The target is an IraD/Gp25-like domain-containing protein from Actinomycetota.

Target sequence: MAKHGDFIGAGWSFPTSVTPAGTIRLITGSEEIDASIRMILSTIPGERVMRPEFGCRMWSLIFAPLTAGTLGQIEQYVREALDRWEPRIDVDRVIAVADQESAEVKIELDYRMRSTNDVRNLVFPFYTIPGEGGVA

Starting minibinder sequence: NEREEIKEELHETQVVHDEILNEGANFMKKYPPKGFSKEQKKIAREFLKVLTKLSERIDELKEMLQ

The predicted pose of the binder on its target:
Amino acid sequence: MAKHGDFIGAGWSFPTSVTPAGTIRLITGSEEIDASIRMILSTIPGERVMRPEFGCRMWSLIFAPLTAGTLGQIEQYVREALDRWEPRIDVDRVIAVADQESAEVKIELDYRMRSTNDVRNLVFPFYTIPGEGGVA
Amino acid sequence: NEREEIKEELHETQVVHDEILNEGANFMKKYPPKGFSKEQKKIAREFLKVLTKLSERIDELKEMLQ
Repeated sequence: MAKHGDFIGAGWSFPTSVTPAGTIRLITGSEEIDASIRMILSTIPGERVMRPEFGCRMWSLIFAPLTAGTLGQIEQYVREALDRWEPRIDVDRVIAVADQESAEVKIELDYRMRSTNDVRNLVFPFYTIPGEGGVA
Repeated sequence: NEREEIKEELHETQVVHDEILNEGANFMKKYPPKGFSKEQKKIAREFLKVLTKLSERIDELKEMLQ
């Protein structure tokens, strides 16, 4: 049996949620995965007492200059975190794009749900020290 | 001896650096998207200033252990 434990149409990344009506909410696996990804990327390792390794190491770069090297490291840390903490997806592409005016790094993510082979994308904002241009 | 004292200072300095980095990251995480207030920018710069000094000291201590 290939991966039927993870099958889904709409909601089968693990045991379906029970609803008052029974079934209709079995659904939104992609929304749950989206929320999981955002949770992982917004968590600083050590923030969770019971699981201190959970999260994304890109937060160690929050004060680093926004060079091409730093953006590449952010991309690597994002991929590592998702590969470790969100096993229901395969990460196809991670691109970190700096917006110098707002001191924002937009993390563009393309991923594939393993159970359905659906391709999804998500943009996660990562804010750094504003106004100093990362050059300092 | 001196080498062991340097290793001890390096470890302690790294611990302080990592604690301050984590505190600074938590501060930045709670700040609204775009639009740091003037006071929030000042606080972020203080974190950067302290972390820069600690990183420089860490680099010096590592060089001494070459």

All structures and outcomes here come from computational predictions of the binding interface, and none is measured.

## Mutant 1: N22F

Q: In the starting design, N22 on the binder's first helix only grazes the target's I44 and P45. What happens when it becomes phenylalanine?

A: The mutant ranks far better and becomes the working design. F22 lies against the target's I44, G46 and E47. A broad nonpolar ring probably covers surface that the small, polar asparagine leaves exposed.

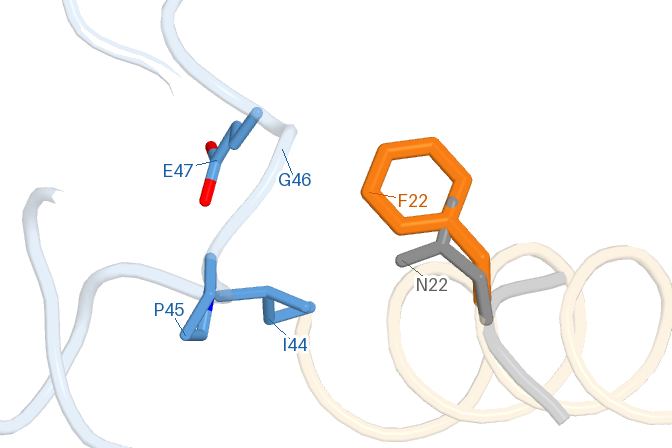
N22F beside target residues I44, P45, G46 and E47, with the old side chain in gray, the new one in orange and the target's residues in blue. Throughout, dashed lines are the polar contacts of just the one model drawn; the text follows the consensus of the predictions, so the two can differ.

## Mutant 2: N26V

Q: One turn along the same helix, N26 rests on the target's I44. How does valine compare?

A: The predicted effect is positive, and N26V joins the working design. V26 has the same partner, I44, so the gain likely comes from the kind of contact: a hydrocarbon side chain suits isoleucine better than a polar amide does.

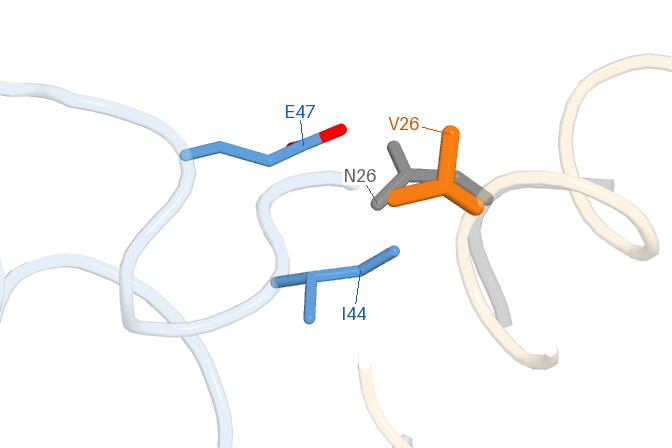
N26V with the target's I44 and E47.

## Mutant 3: L48K

Q: L48, on the binder's second helix, touches the target's F63 and I129. What does a lysine do here?

A: The ranking hardly moves, and the working design keeps L48. K48 still meets F63 and I129 and adds a salt bridge to the target's E132. Its long carbon stem may stand in for leucine, while the charge pair may gain little over interacting with water.

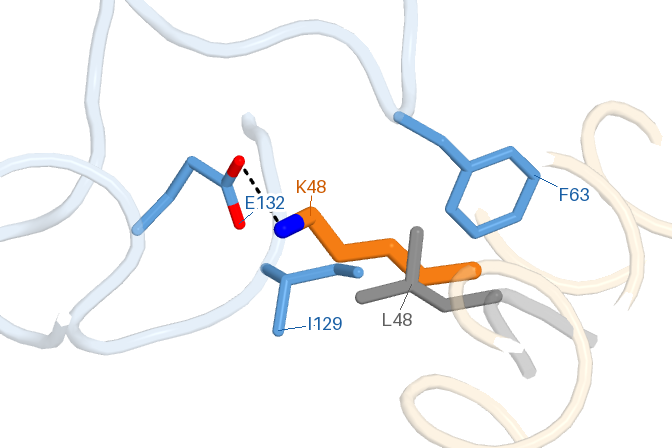
L48K among the target's F63, I129 and E132.

## Mutant 4: F22H

Q: The binder's F22 covers the target's I44, G46 and E47. How does the design fare with a histidine ring instead?

A: It ranks worse, so F22 stays. H22 retains only I44, and elsewhere the binder's R45 shifts from the target's E132 to V135. The smaller, more polar ring seems to cover this target loop less well.

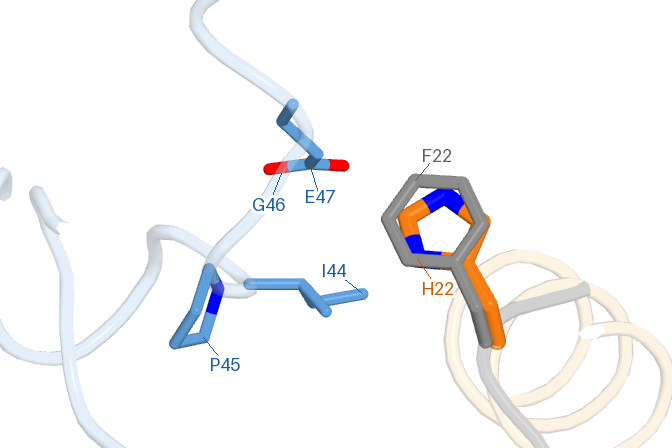
F22H by the target's I44, P45, G46 and E47.

## Mutant 5: A25Y

Q: A25, on the binder's first helix, sits against the target's I44 and W59. What follows from changing it to tyrosine?

A: The predicted effect is strongly negative, and A25 is retained. The mutant cannot be placed reliably on the target, so its contacts are unknown. A plausible explanation is that a space suited to a methyl group cannot hold a large aromatic ring.

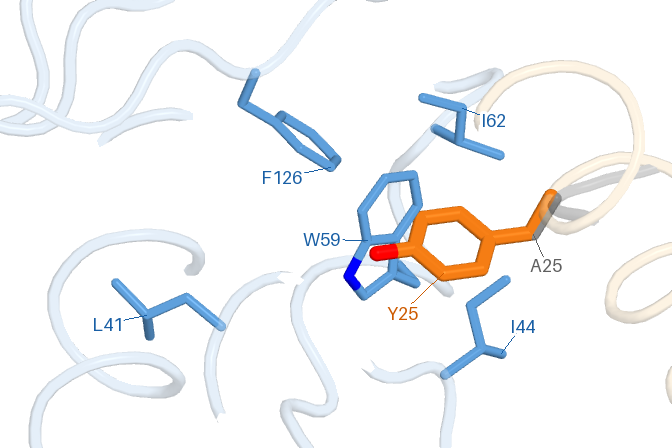
A25Y laid onto the working design's pose, with the target's L41, I44, W59, I62 and F126.

## Mutant 6: P32A

Q: Near the end of the binder's first helix, P32 makes only slight contact with the target's Y127. What is the effect of alanine?

A: This mutant ranks far better, and P32A is carried forward. A32 settles against Y127, the binder's F36 gains contact with the target's P130, and the binder's R45 leaves the target's E132. Proline constrains the backbone and cannot donate a helical hydrogen bond, so replacing it may let the helix end and the following loop fit the target more closely.

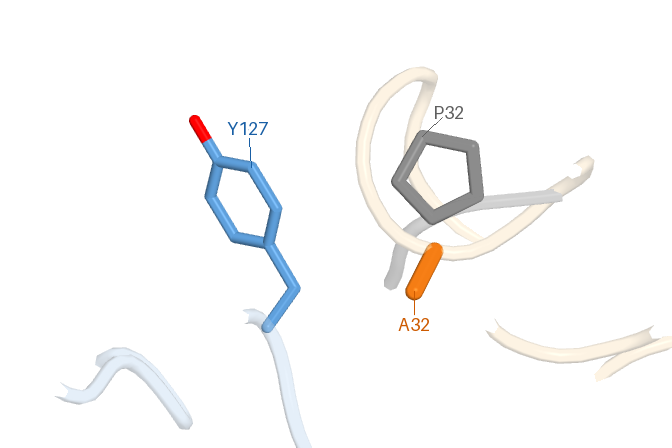
P32A next to the target's Y127.

## Mutant 7: L21K

Q: L21, on the binder's first helix, contacts the target's S60 and F63. How does lysine perform in its place?

A: The design ranks worse, and L21 remains. K21 stays against S60 and forms a hydrogen bond to its backbone, but loses F63. The new bond apparently does not repay the loss of nonpolar contact with that ring.

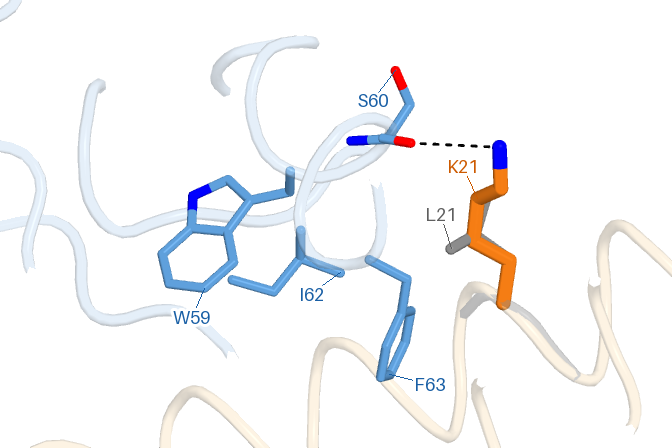
L21K with the target's W59, S60, I62 and F63.

## Mutant 8: M28T

Q: From the binder's first helix, M28 reaches the target's I62, F63, T128 and I129. What happens with threonine?

A: The change has a negative predicted effect and is set aside. T28 keeps I62 and I129 but misses F63 and T128. The binder's F36 also moves from the target's P130 to I129, and the binder's L48 from I129 to G131. A short, branched side chain probably cannot span the surface that flexible methionine does.

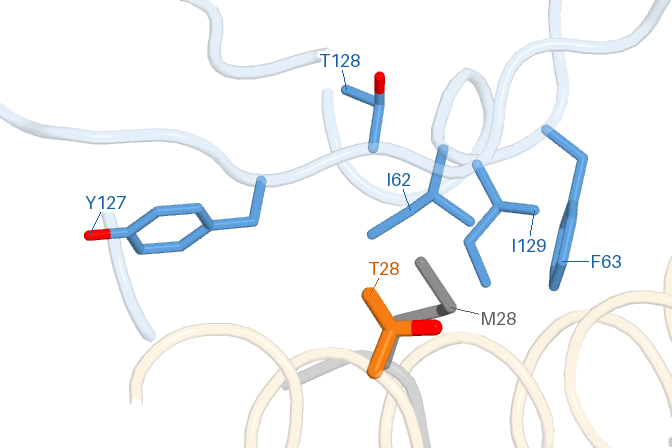
M28T among the target's I62, F63, Y127, T128 and I129.

## Mutant 9: A32Y

Q: The binder's A32 now rests on the target's Y127. Where does a tyrosine at position 32 rank?

A: It ranks far worse, leaving A32 in the working design. Y32 touches the target's I62 and Y127 and forms a hydrogen bond to the Y127 backbone. However, the binder's M28 loses the target's T128, and the binder's P33 loses Y127. The bulky ring seems to make its own contacts at the expense of its neighbors' fit.

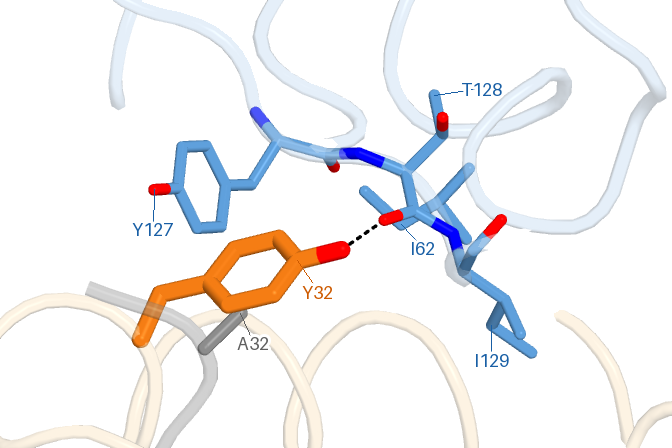
A32Y with the target's I62, Y127, T128 and I129.

## Mutant 10: F22R

Q: Suppose the binder's F22, which lies over the target's I44, G46 and E47, becomes arginine. What is the result?

A: The predicted effect is negative, and phenylalanine is kept. R22 forms a hydrogen bond to the backbone of the target's G46, but the packing made by the ring is gone. Covering this loop appears to be worth more than a polar link to it.

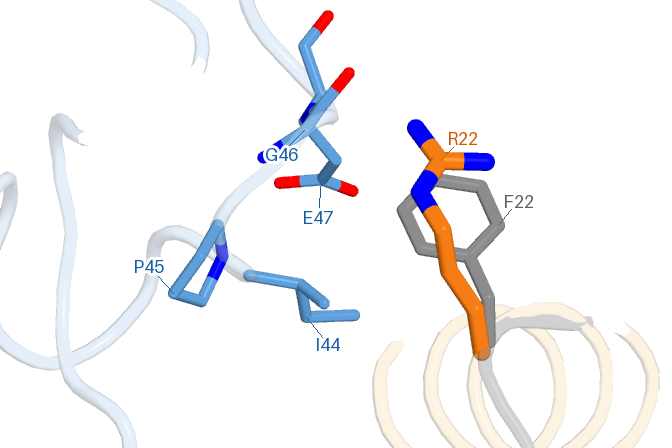
F22R beside the target's I44, P45, G46 and E47.

## Mutant 11: L51Y

Q: L51, on the binder's second helix, leans on the target's F63. What comes of changing it to tyrosine?

A: The mutant ranks worse, so L51 stays. Y51 still touches F63, but the binder's M28 trades the target's I62 and F63 for Y127. The binder's F36 loses the target's P130, while the binder's L48 picks up G131. The larger side chain may crowd the cluster around F63 and displace the methionine.

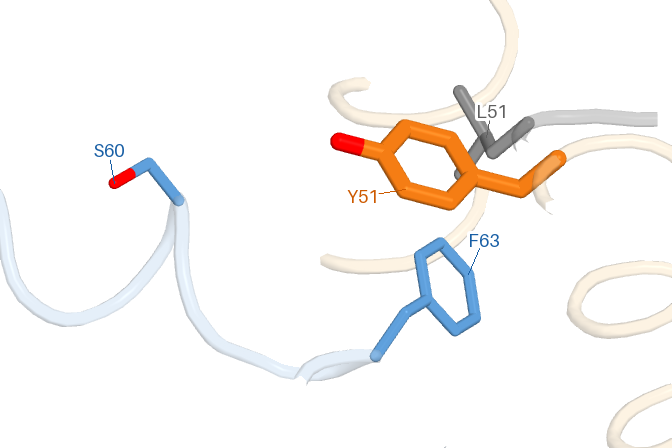
L51Y near the target's S60 and F63.

## Mutant 12: F22D

Q: How does the design respond when aspartate replaces the binder's F22 against the target's I44, G46 and E47?

A: It ranks worse, and the working design is unchanged. D22 merely brushes the target's I44 and P45. Nearby, the binder's A25 loses the target's W59, and the binder's V26 loses I44. Aspartate offers little nonpolar surface, and its negative charge may be unwelcome near the target's E47.

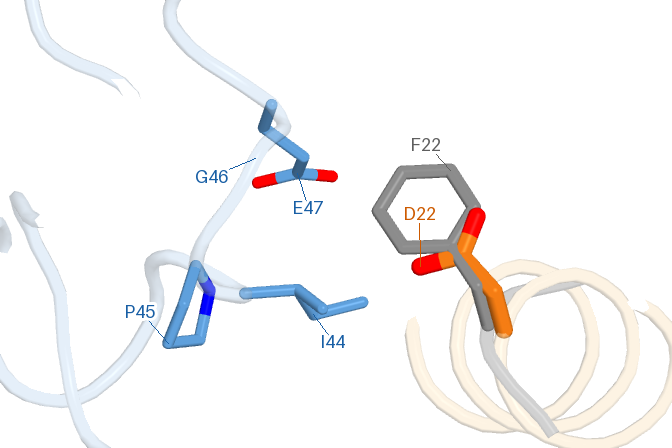
F22D with the target's I44, P45, G46 and E47.

## Mutant 13: K29S

Q: K29, on the binder's first helix, lies along the target's I44 and W59, forms a hydrogen bond to the S42 backbone and makes a salt bridge with E47. What does serine do here?

A: The predicted effect is large and negative, so K29 is retained. The prediction gives no dependable arrangement of the complex from which to read new contacts. Serine is short and uncharged, so it presumably replaces neither the packing of the lysine stem nor the polar interactions of its tip.

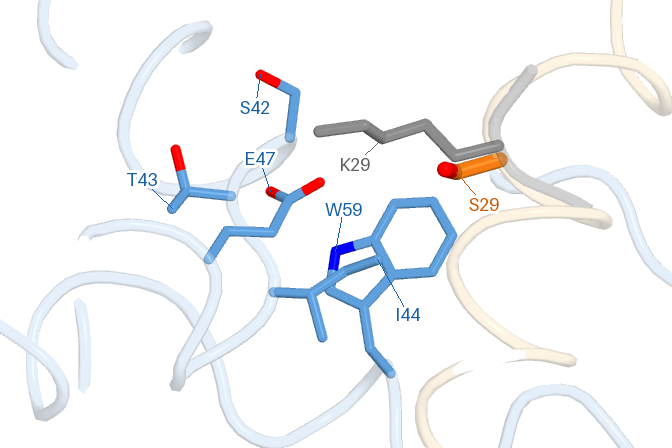
K29S laid onto the working design's pose, with the target's S42, T43, I44, E47 and W59.

## Mutant 14: V26M

Q: The binder's V26 touches the target's I44. How does the longer methionine compare?

A: The two rank about level, and V26 stays. M26 keeps I44 and also reaches the target's E47, with no clear benefit. Taken with N26V, this suggests that nonpolar contact with I44 matters more here than extra reach.

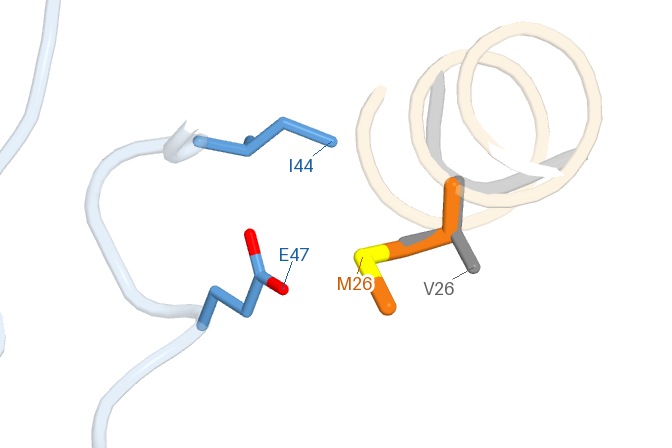
V26M beside the target's I44 and E47.

## Mutant 15: F47H

Q: F47, on the binder's second helix, meets the target's F63. What is the effect of histidine at this position?

A: The mutant ranks far worse and is not carried forward. H47 still contacts F63, while the binder's L48 loses the target's I129. The contacts alone do not explain so large a drop. One possibility is that a polar ring is costly to bury in this nonpolar cluster.

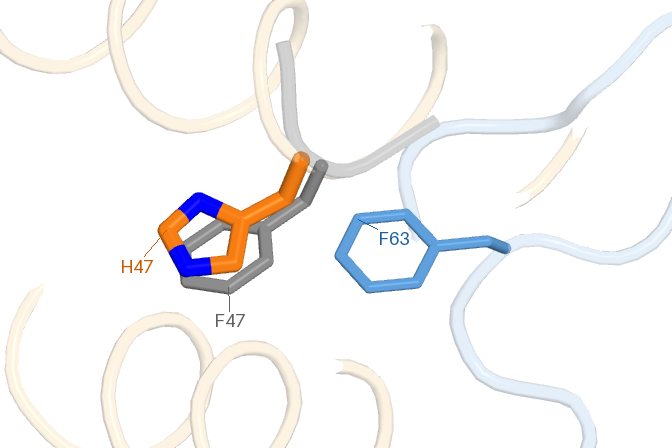
F47H next to the target's F63.

## Mutant 16: F36L

Q: In the loop between the binder's helices, F36 rests on the target's P130. What happens when it becomes leucine?

A: The predicted effect is roughly neutral, and the working design keeps F36. L36 only skims P130, which suggests that close packing at this spot contributes little.

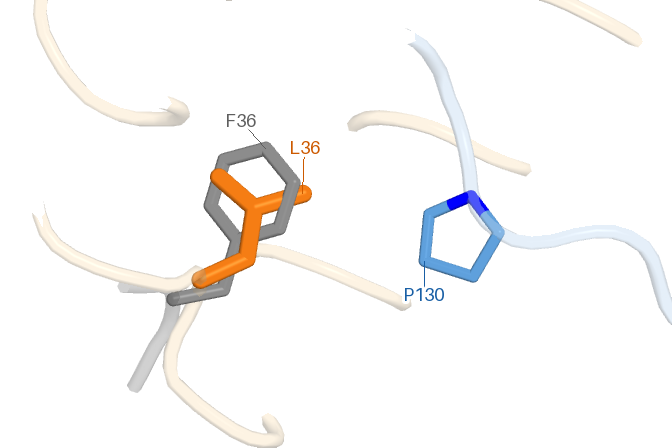
F36L by the target's P130.

## The final design and what the predictions favor

The best design overall carries N22F, N26V and P32A. It ranks far better than the start, and its interface is predicted with confidence.

Final sequence: NEREEIKEELHETQVVHDEILFEGAVFMKKYAPKGFSKEQKKIAREFLKVLTKLSERIDELKEMLQ

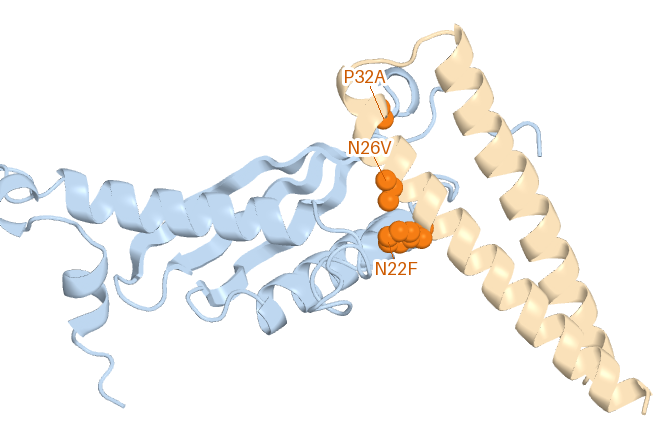
The whole final complex, with the target in pale blue, the binder in pale orange and the side chains changed by N22F, N26V and P32A as orange spheres.

Around the target's I44, the predictions favor nonpolar cover from the binder's first helix. Phenylalanine is the best residue tried at position 22, and valine or methionine suits position 26. Beside them, the favored arrangement has a small alanine at 25 and a lysine at 29, whose stem lies on the target's I44 and W59 while its charged tip reaches S42 and E47.

Around the target's F63, they favor a nonpolar cluster drawn from both binder helices: leucine at 21, a long methionine at 28, phenylalanine at 47 and leucine at 51. Against the target's Y127, alanine at binder position 32 is strongly preferred to proline or tyrosine. Binder positions 36 and 48 look more tolerant, accepting leucine and lysine respectively.

The predictions argue against bulky rings at binder positions 25, 32 and 51, short replacements at 28 and 29, and polar or charged side chains at 21, 22 and 47. A new hydrogen bond to the target's backbone is not favored when it costs existing packing, as in L21K, F22R and A32Y.